Researcher: The target is a bacterial YdeI/OmpD-associated family protein.

Target sequence: MAPTSPRRKRPRYPMPTFIEDALVETKLMAVYKSRPPYQQNDFTGWIARAKREDTRQSRLTQMLNELERGDTYMKMAWRRKSQ

Starting minibinder sequence: MSRRLRRLYRRIERLAREIYEEDFYDMLRDFGHLSPNGVIAFFEYLIEFAEPDDELEEAIEEYLRAAQ

Predicted structure:
């Protein structure tokens, strides 16, 4: 019998093509890549986990809106530190 | 913060570090200075994005009930 599995680590989610295409089309890829790594991983994993297409599109739209605004993350107030 | 809430908070922090590793350090940098209401919002965010981990979710729910 294999030993009990250790506590599961958070996976790194590769960016699906539809998210990549949206970031390129809206010219927000540089902004996305400037976010902390945990936020990048959160966005891609969260959007990809949506089971319904309308939910997936809503999550994608929310990410794009937050990237454009620059002062929110998952509806929480967030501000990038200068430098 | 009560002694019980502080103890629950530390348990959540320990569990979250095991799941998020280096990412948790960045999360604390961005949100670790929160007021009591901000801590609640941050824990609700963790439940939204936590990997399937019953122990972490249970600990956060216990904290939220105690803090009500």
């Amino acid at each position: 019998m294999a030993p009990t599995s250790p506590r599961r680590k958070r996976p790194r989610y590769p960016m699906p093509t539809f998210i990549e295409d949206a970031l390129v089309e809206t010219k927000l890829m540089a902004v996305y890549k400037s976010r902390p790594p945990y936020q990048q991983n959160d966005f891609t994993g969260w959007i990809a986990r949506a089971k319904r297409e309308d939910t997936r599109q809503s999550r994608l739209t929310q990410m794009l809106n937050e990237l454009e605004r620059g002062d929110t993350y998952m509806k929480m107030a967030w501000r990038r530190k200068s430098q | 913060m009560s002694r019980r809430l502080r103890r629950l908070y530390r348990r959540i922090e320990r569990l979250a570090r095991e799941i998020y590793e280096e990412d948790f350090y960045d999360m604390l940098r961005d949100f670790g200075h929160l007021s009591p209401n901000g801590v609640i919002a941050f824990f609700e965010y963790l439940i939204e994005f936590a990997e399937p981990d019953d122990e972490l979710e249970e600990a956060i729910e216990e904290y939220l009930r105690a803090a009500q």

Modeller: All structures and binding outcomes here are computational predictions, and none is measured.

Researcher: Tyr20, in the binder's first helix, rests against target Arg10. Would Tyr20Trp make the binder better?

Modeller: Probably not; predicted binding looks unchanged. The candidate has no reliable placement on the target, so the larger ring's contacts are unknown. The starting design remains the baseline.

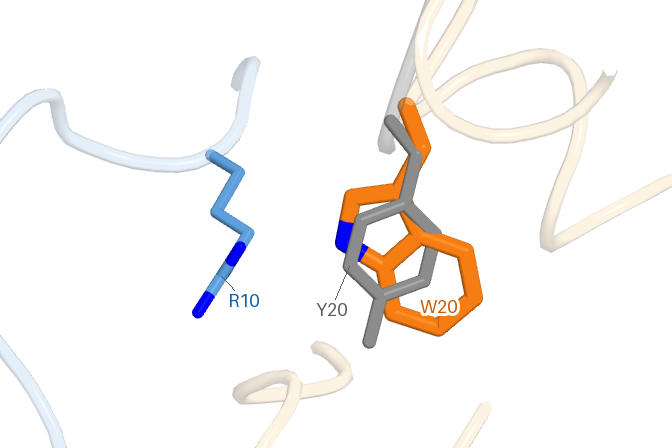
Tyr20Trp beside target Arg10, with the old side chain in gray, the new one in orange and the target in blue. These views use one predicted model apiece and draw its polar contacts as dashes; the text counts only contacts that most of the models share.

Researcher: Binder Phe42, in the third helix, grazes target Met76. How does Phe42Glu alter the interaction?

Modeller: The predicted interaction is diminished, and the binding arrangement is uncertain. A carboxylate may be a poor substitute for a hydrophobic ring, whether beside methionine or within the binder's own fold.

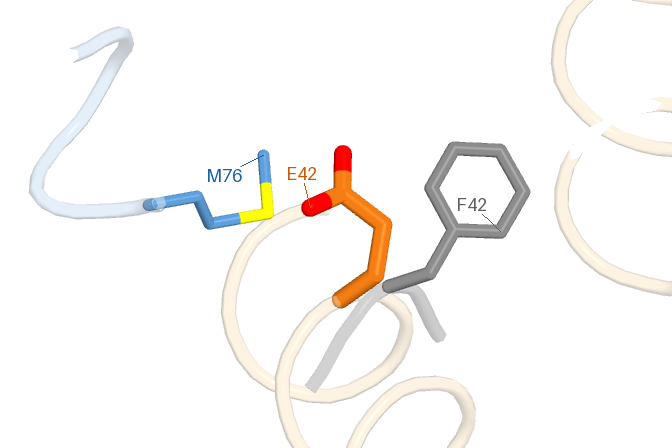
Phe42Glu overlaid on the baseline's pose, near target Met76.

Researcher: Binder Met27, in the second helix, lies against target Tyr38. Any binding benefit from Met27Ile?

Modeller: No benefit and no harm are predicted. Isoleucine still meets Tyr38, and binder Phe31 now touches that ring too. Another sizeable hydrophobic side chain seems adequate, but the baseline keeps methionine.

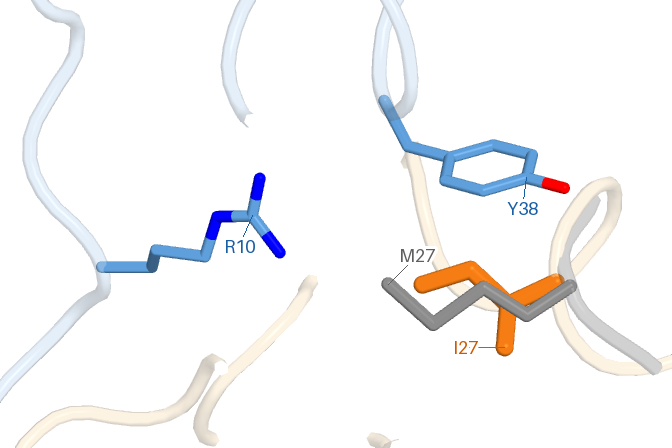
Met27Ile with target Arg10 and Tyr38.

Researcher: Binder Glu18, in the first helix, brushes target Arg7, while Asp23, in the second, contacts target Tyr38. Would Glu18Gln with Asp23Gly make the binder better?

Modeller: Probably not; the candidate looks worse in the prediction, which gives no dependable contacts. Removing two negative charges near a basic target loop could hurt, and glycine may loosen the helix. Neither replacement can be blamed alone.

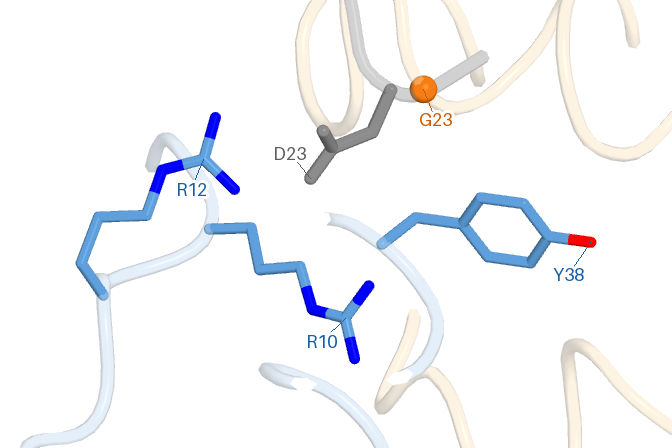
Asp23Gly overlaid on the baseline's pose, with target Arg10, Arg12 and Tyr38.

Researcher: In the binder's third helix, Phe42 lightly touches target Met76, and Glu48 just reaches target Trp46 and Arg49. What do Phe42Lys and Glu48Asp together do to the interaction?

Modeller: They weaken it in the prediction, leaving the placement unclear. Both candidates with a charge at position 42 fare worse, suggesting a preference for a hydrophobic residue, although the shorter acid at 48 may also contribute.

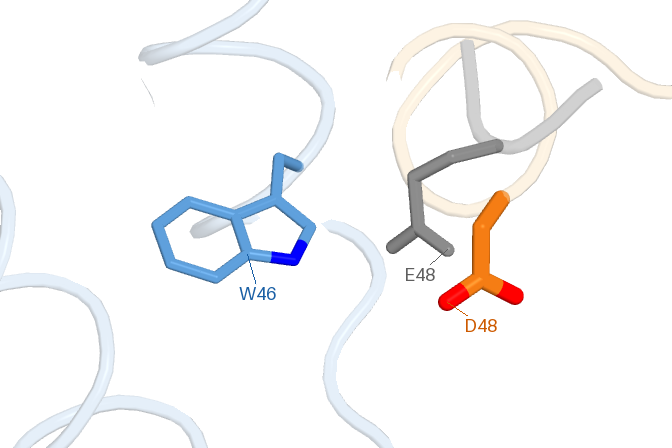
Glu48Asp near target Trp46.

Researcher: Binder Asp23 sits against target Tyr38. Any binding benefit from Asp23Asn?

Modeller: Neither benefit nor harm is expected, so the baseline stands. Asparagine keeps the Tyr38 contact, suggesting the charge is dispensable. Target Arg10 gains backbone hydrogen bonds from binder Phe49 and Ala50 and a salt bridge with binder Glu51. Perhaps offsetting this, binder Phe31 loses target Trp78, and binder Tyr45 loses target Met74.

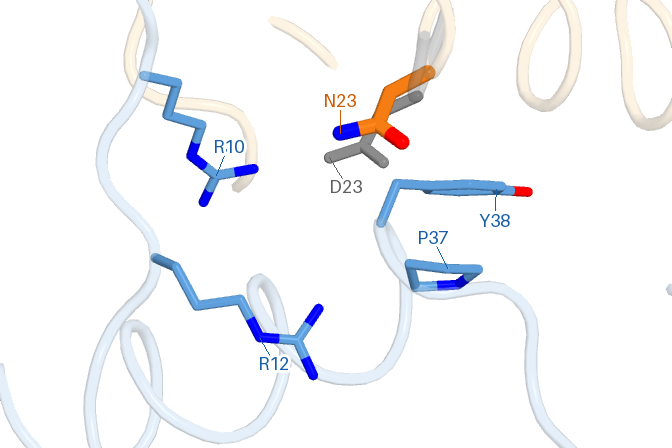
Asp23Asn among target Arg10, Arg12, Pro37 and Tyr38.

Researcher: Returning to binder Tyr20 and its contact with target Arg10, would Tyr20Phe make the binder better?

Modeller: Probably not; modelled binding looks the same, and tyrosine stays. Phenylalanine also lies against Arg10, so the hydroxyl appears to add little.

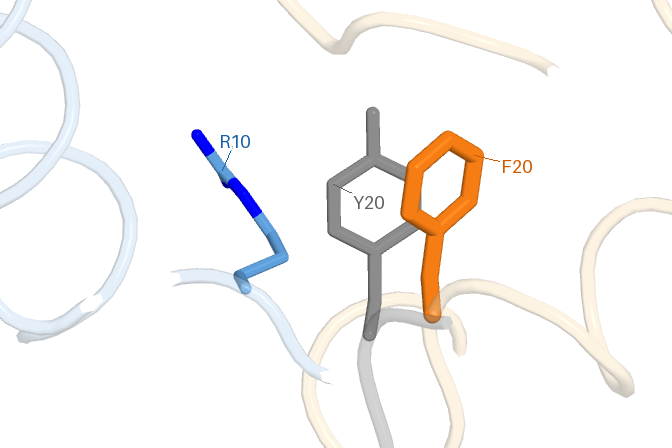
Tyr20Phe beside target Arg10.

Researcher: Binder Met27 contacts target Tyr38. How does Met27Val change the interaction?

Modeller: The computed interaction is diminished, with no trustworthy bound structure. Since isoleucine is tolerated, branching alone is an unlikely explanation. Valine may simply be too short to fill the space beside Tyr38.

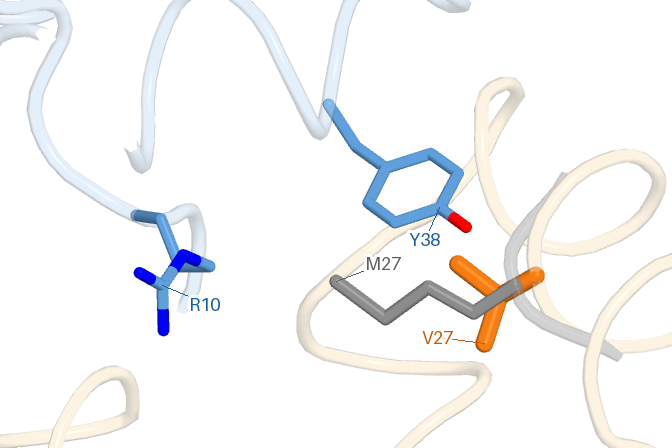
Met27Val with target Arg10 and Tyr38.

Researcher: Ile19, in the binder's first helix, skims target Arg8, Lys9 and Arg10. Glu51, in a binder loop, touches target Arg10 and Pro11 and hydrogen-bonds to Tyr13. Any binding benefit from Ile19Leu with Glu51Tyr?

Modeller: No predicted gain or loss, so neither is kept. Leucine only grazes target Arg8 and Arg10, while tyrosine lies against target Pro11, Tyr13 and Arg49. The ring's packing may compensate for the lost hydrogen bond, though the two replacements' effects cannot be separated.

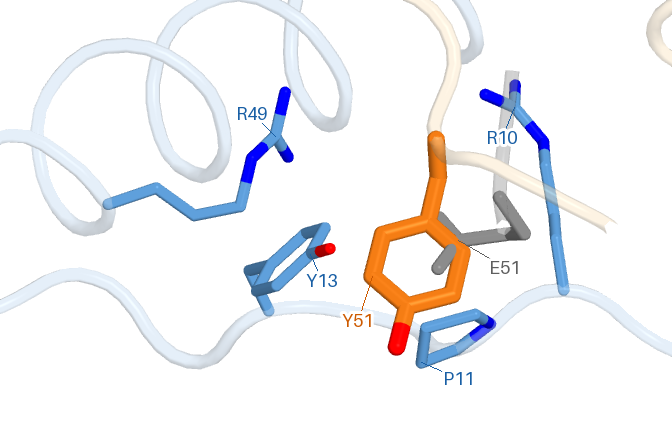
Glu51Tyr among target Arg10, Pro11, Tyr13 and Arg49.

Researcher: Glu57, in the binder's fourth helix, has no consistent contact with the target. Would Glu57Arg make the binder better?

Modeller: Probably, yes, and by a large predicted margin. This candidate becomes the baseline. Arginine makes no lasting target contact either. Elsewhere, binder Glu18 gains packing and a salt bridge with target Arg8, and binder Asp30 settles against target Tyr38, while binder Phe31 loses target Trp78. The effect may be indirect; contacts at position 57 do not explain it.

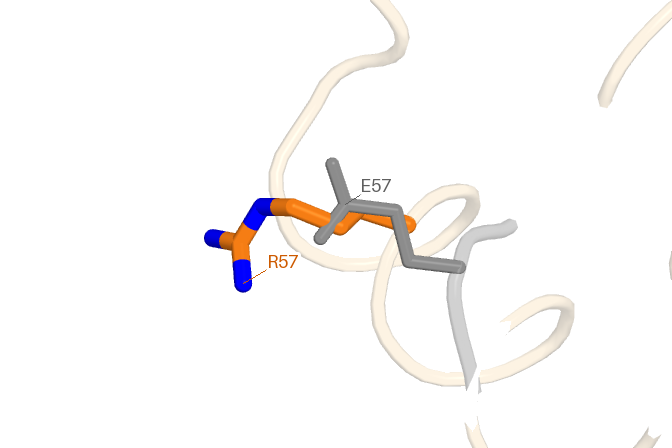
Glu57Arg, with no target residue near enough to show.

Researcher: Glu21, in a binder loop, touches target Lys9 and forms a salt bridge with it. How does Glu21Asp alter the interaction?

Modeller: It is predicted to weaken. Aspartate keeps both contacts, and binder Asp23 gains a salt bridge to target Arg10. However, that arginine loses its backbone hydrogen bond from binder Phe49 and its salt bridge with binder Glu51, and binder Phe31 leaves target Tyr38. Holding the lysine with a shorter side chain may pull other contacts out of alignment.

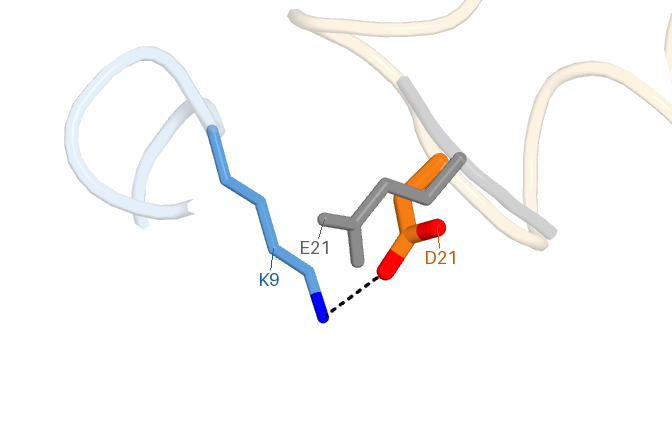
Glu21Asp beside target Lys9.

Researcher: Binder Ile19 now rests on target Arg8 and shares a backbone-to-backbone hydrogen bond with target Arg10. Any binding benefit from Ile19Phe?

Modeller: Yes, a predicted benefit, and it joins Glu57Arg in the baseline. Phenylalanine keeps the hydrogen bond and spreads across target Arg8, Lys9 and Arg10. Its broad ring probably suits the long hydrocarbon portions of these basic side chains. Binder Glu18 also trades its contacts with target Arg8 for a salt bridge to Arg7, which pairs with binder Glu55 as well.

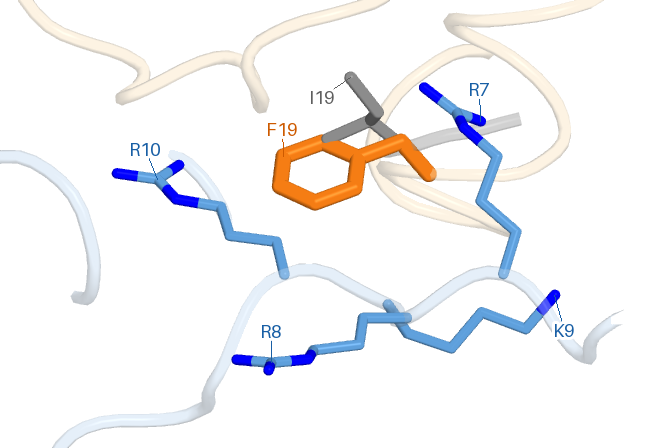
Ile19Phe alongside target Arg7, Arg8, Lys9 and Arg10.

Researcher: Binder Glu51 now hydrogen-bonds to target Tyr13 and forms a salt bridge with target Arg49, lying against both. Would Glu51Gly make the binder better?

Modeller: Probably not; predicted binding looks far worse. Glycine hardly reaches target Pro11 and Arg49, and binder Phe19 and Phe49 lose their backbone hydrogen bonds with target Arg10. New links from binder Asp23 to target Arg10 and binder Tyr45 to target Tyr73 do not compensate. Since the candidate carrying tyrosine here holds up, lost bulk and added flexibility may matter more than lost charge.

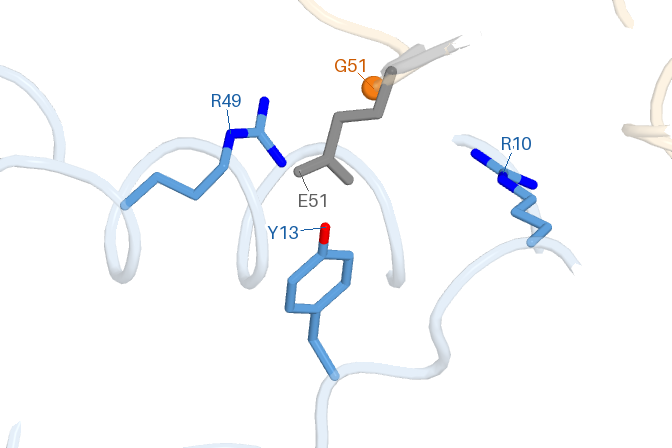
Glu51Gly with target Arg10, Tyr13 and Arg49.

Researcher: Binder Met27 touches target Tyr38. Tyr45, in the binder's third helix, contacts target Tyr38, Asp42 and Tyr73, hydrogen-bonding to Asp42. How do Met27Ile and Tyr45Leu together affect the interaction?

Modeller: The modelled interaction is greatly diminished. Isoleucine touches target Tyr38 and Tyr73, but leucine meets only target Met76. The binder shifts: its Asp26 and Asp30 lose target Tyr38, while its Phe24, Phe42 and Glu48 gain contacts with target Tyr38, Met76 and Arg49, respectively. Met27Ile alone looks neutral on the starting design, so Tyr45Leu is the likelier cause, though the combination may matter.

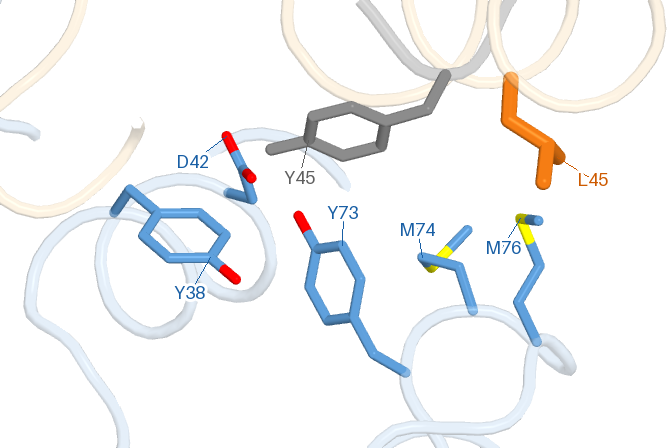
Tyr45Leu among target Tyr38, Asp42, Tyr73, Met74 and Met76.

Researcher: The baseline still has Tyr45 against target Tyr38, Asp42 and Tyr73. Any binding benefit from Tyr45Ser?

Modeller: None. It is a predicted liability. Serine contacts only target Met76, and the hydrogen bond to target Asp42 disappears, although binder Phe31 regains target Trp78. Neither a small hydroxyl group nor leucine's hydrophobic bulk seems to replace tyrosine, which offers both aromatic packing and a hydroxyl with long reach.

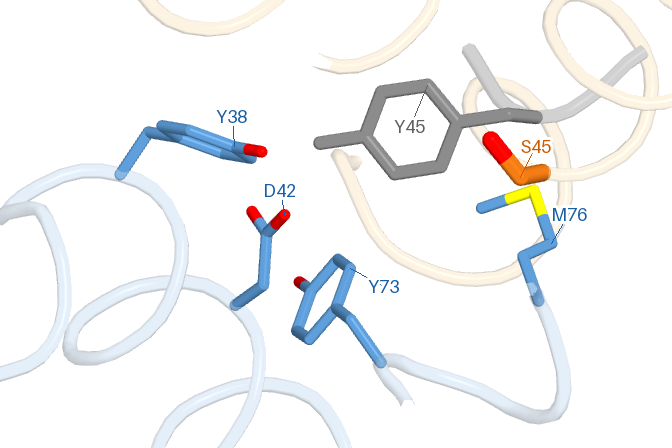
Tyr45Ser with target Tyr38, Asp42, Tyr73 and Met76.

Researcher: Ala41 and Glu44, in the binder's third helix, make no persistent target contacts. Would Ala41Ile with Glu44Lys make the binder better?

Modeller: Probably, yes; predicted binding improves, and both enter the baseline. Isoleucine just brushes target Met76, and lysine finds no regular partner on the target. Those contacts explain little, and neither replacement can take the credit alone.

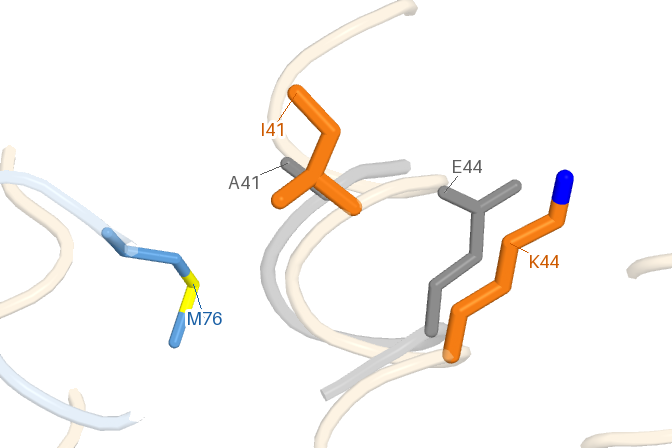
Ala41Ile and Glu44Lys, with target Met76.

Researcher: Binder Phe19 covers target Arg8, Lys9 and Arg10, with a backbone hydrogen bond to Arg10. How does the reversal, Phe19Ile, alter the interaction?

Modeller: The predicted interaction is diminished, so phenylalanine stays. Isoleucine retains the hydrogen bond and touches Arg8 and Arg10, but misses Lys9. Salt bridges return between binder Glu18 and target Arg8, and binder Glu21 and target Lys9, without making up the difference. This again suggests that the ring's wider coverage matters.

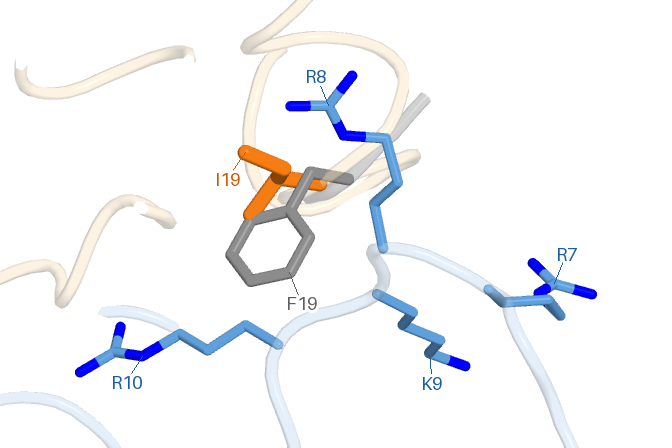
Phe19Ile alongside target Arg7, Arg8, Lys9 and Arg10.

Researcher: Which design is best overall?

Modeller: The one carrying Ile19Phe, Ala41Ile, Glu44Lys and Glu57Arg. It is predicted to bind far better than the starting design, and its interface is modelled with confidence.

Final sequence: MSRRLRRLYRRIERLAREFYEEDFYDMLRDFGHLSPNGVIIFFKYLIEFAEPDDELREAIEEYLRAAQ

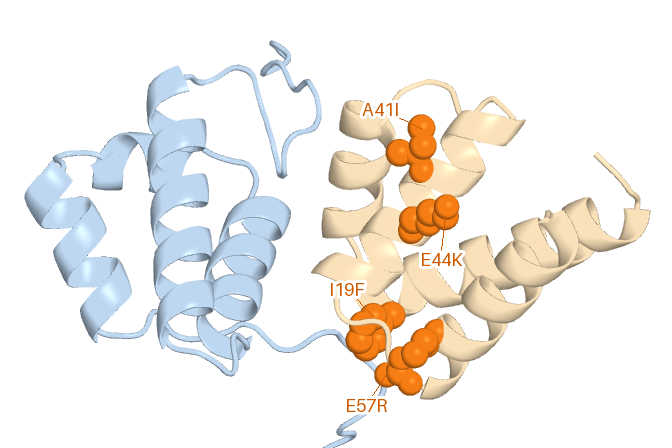
The whole final complex, with the target in pale blue, the binder in pale orange and side chains that differ from the start as orange spheres.

Researcher: What does this target want from a binder?

Modeller: Along the target's basic loop, from Arg8 to Arg10, the predictions favor phenylalanine at binder position 19, an aromatic residue at 20 and glutamate over aspartate at 21. The backbones of binder residues 19, 49 and 50 hold target Arg10. Binder position 51 seems to need a substantial side chain, with glutamate linking target Tyr13 and Arg49.

Around target Tyr38, they favor methionine or isoleucine at binder position 27, aspartate or asparagine at 23, and tyrosine at 45, which also hydrogen-bonds to target Asp42. Binder Asp26 and Asp30 meet Tyr38 too, with Asp30 also bonding to target Trp78. Binder Phe31 covers target Met76, and binder Phe49 covers target Trp46 and Met74, though alternatives at these four positions are untested.

Away from the main contacts, the predictions favor arginine at binder position 57 and the pairing of Ile41 with Lys44, for unclear reasons. They disfavor glycine at 51, valine at 27, losing tyrosine at 45, combining Glu18Gln with Asp23Gly, and glutamate, or possibly any charge, at 42.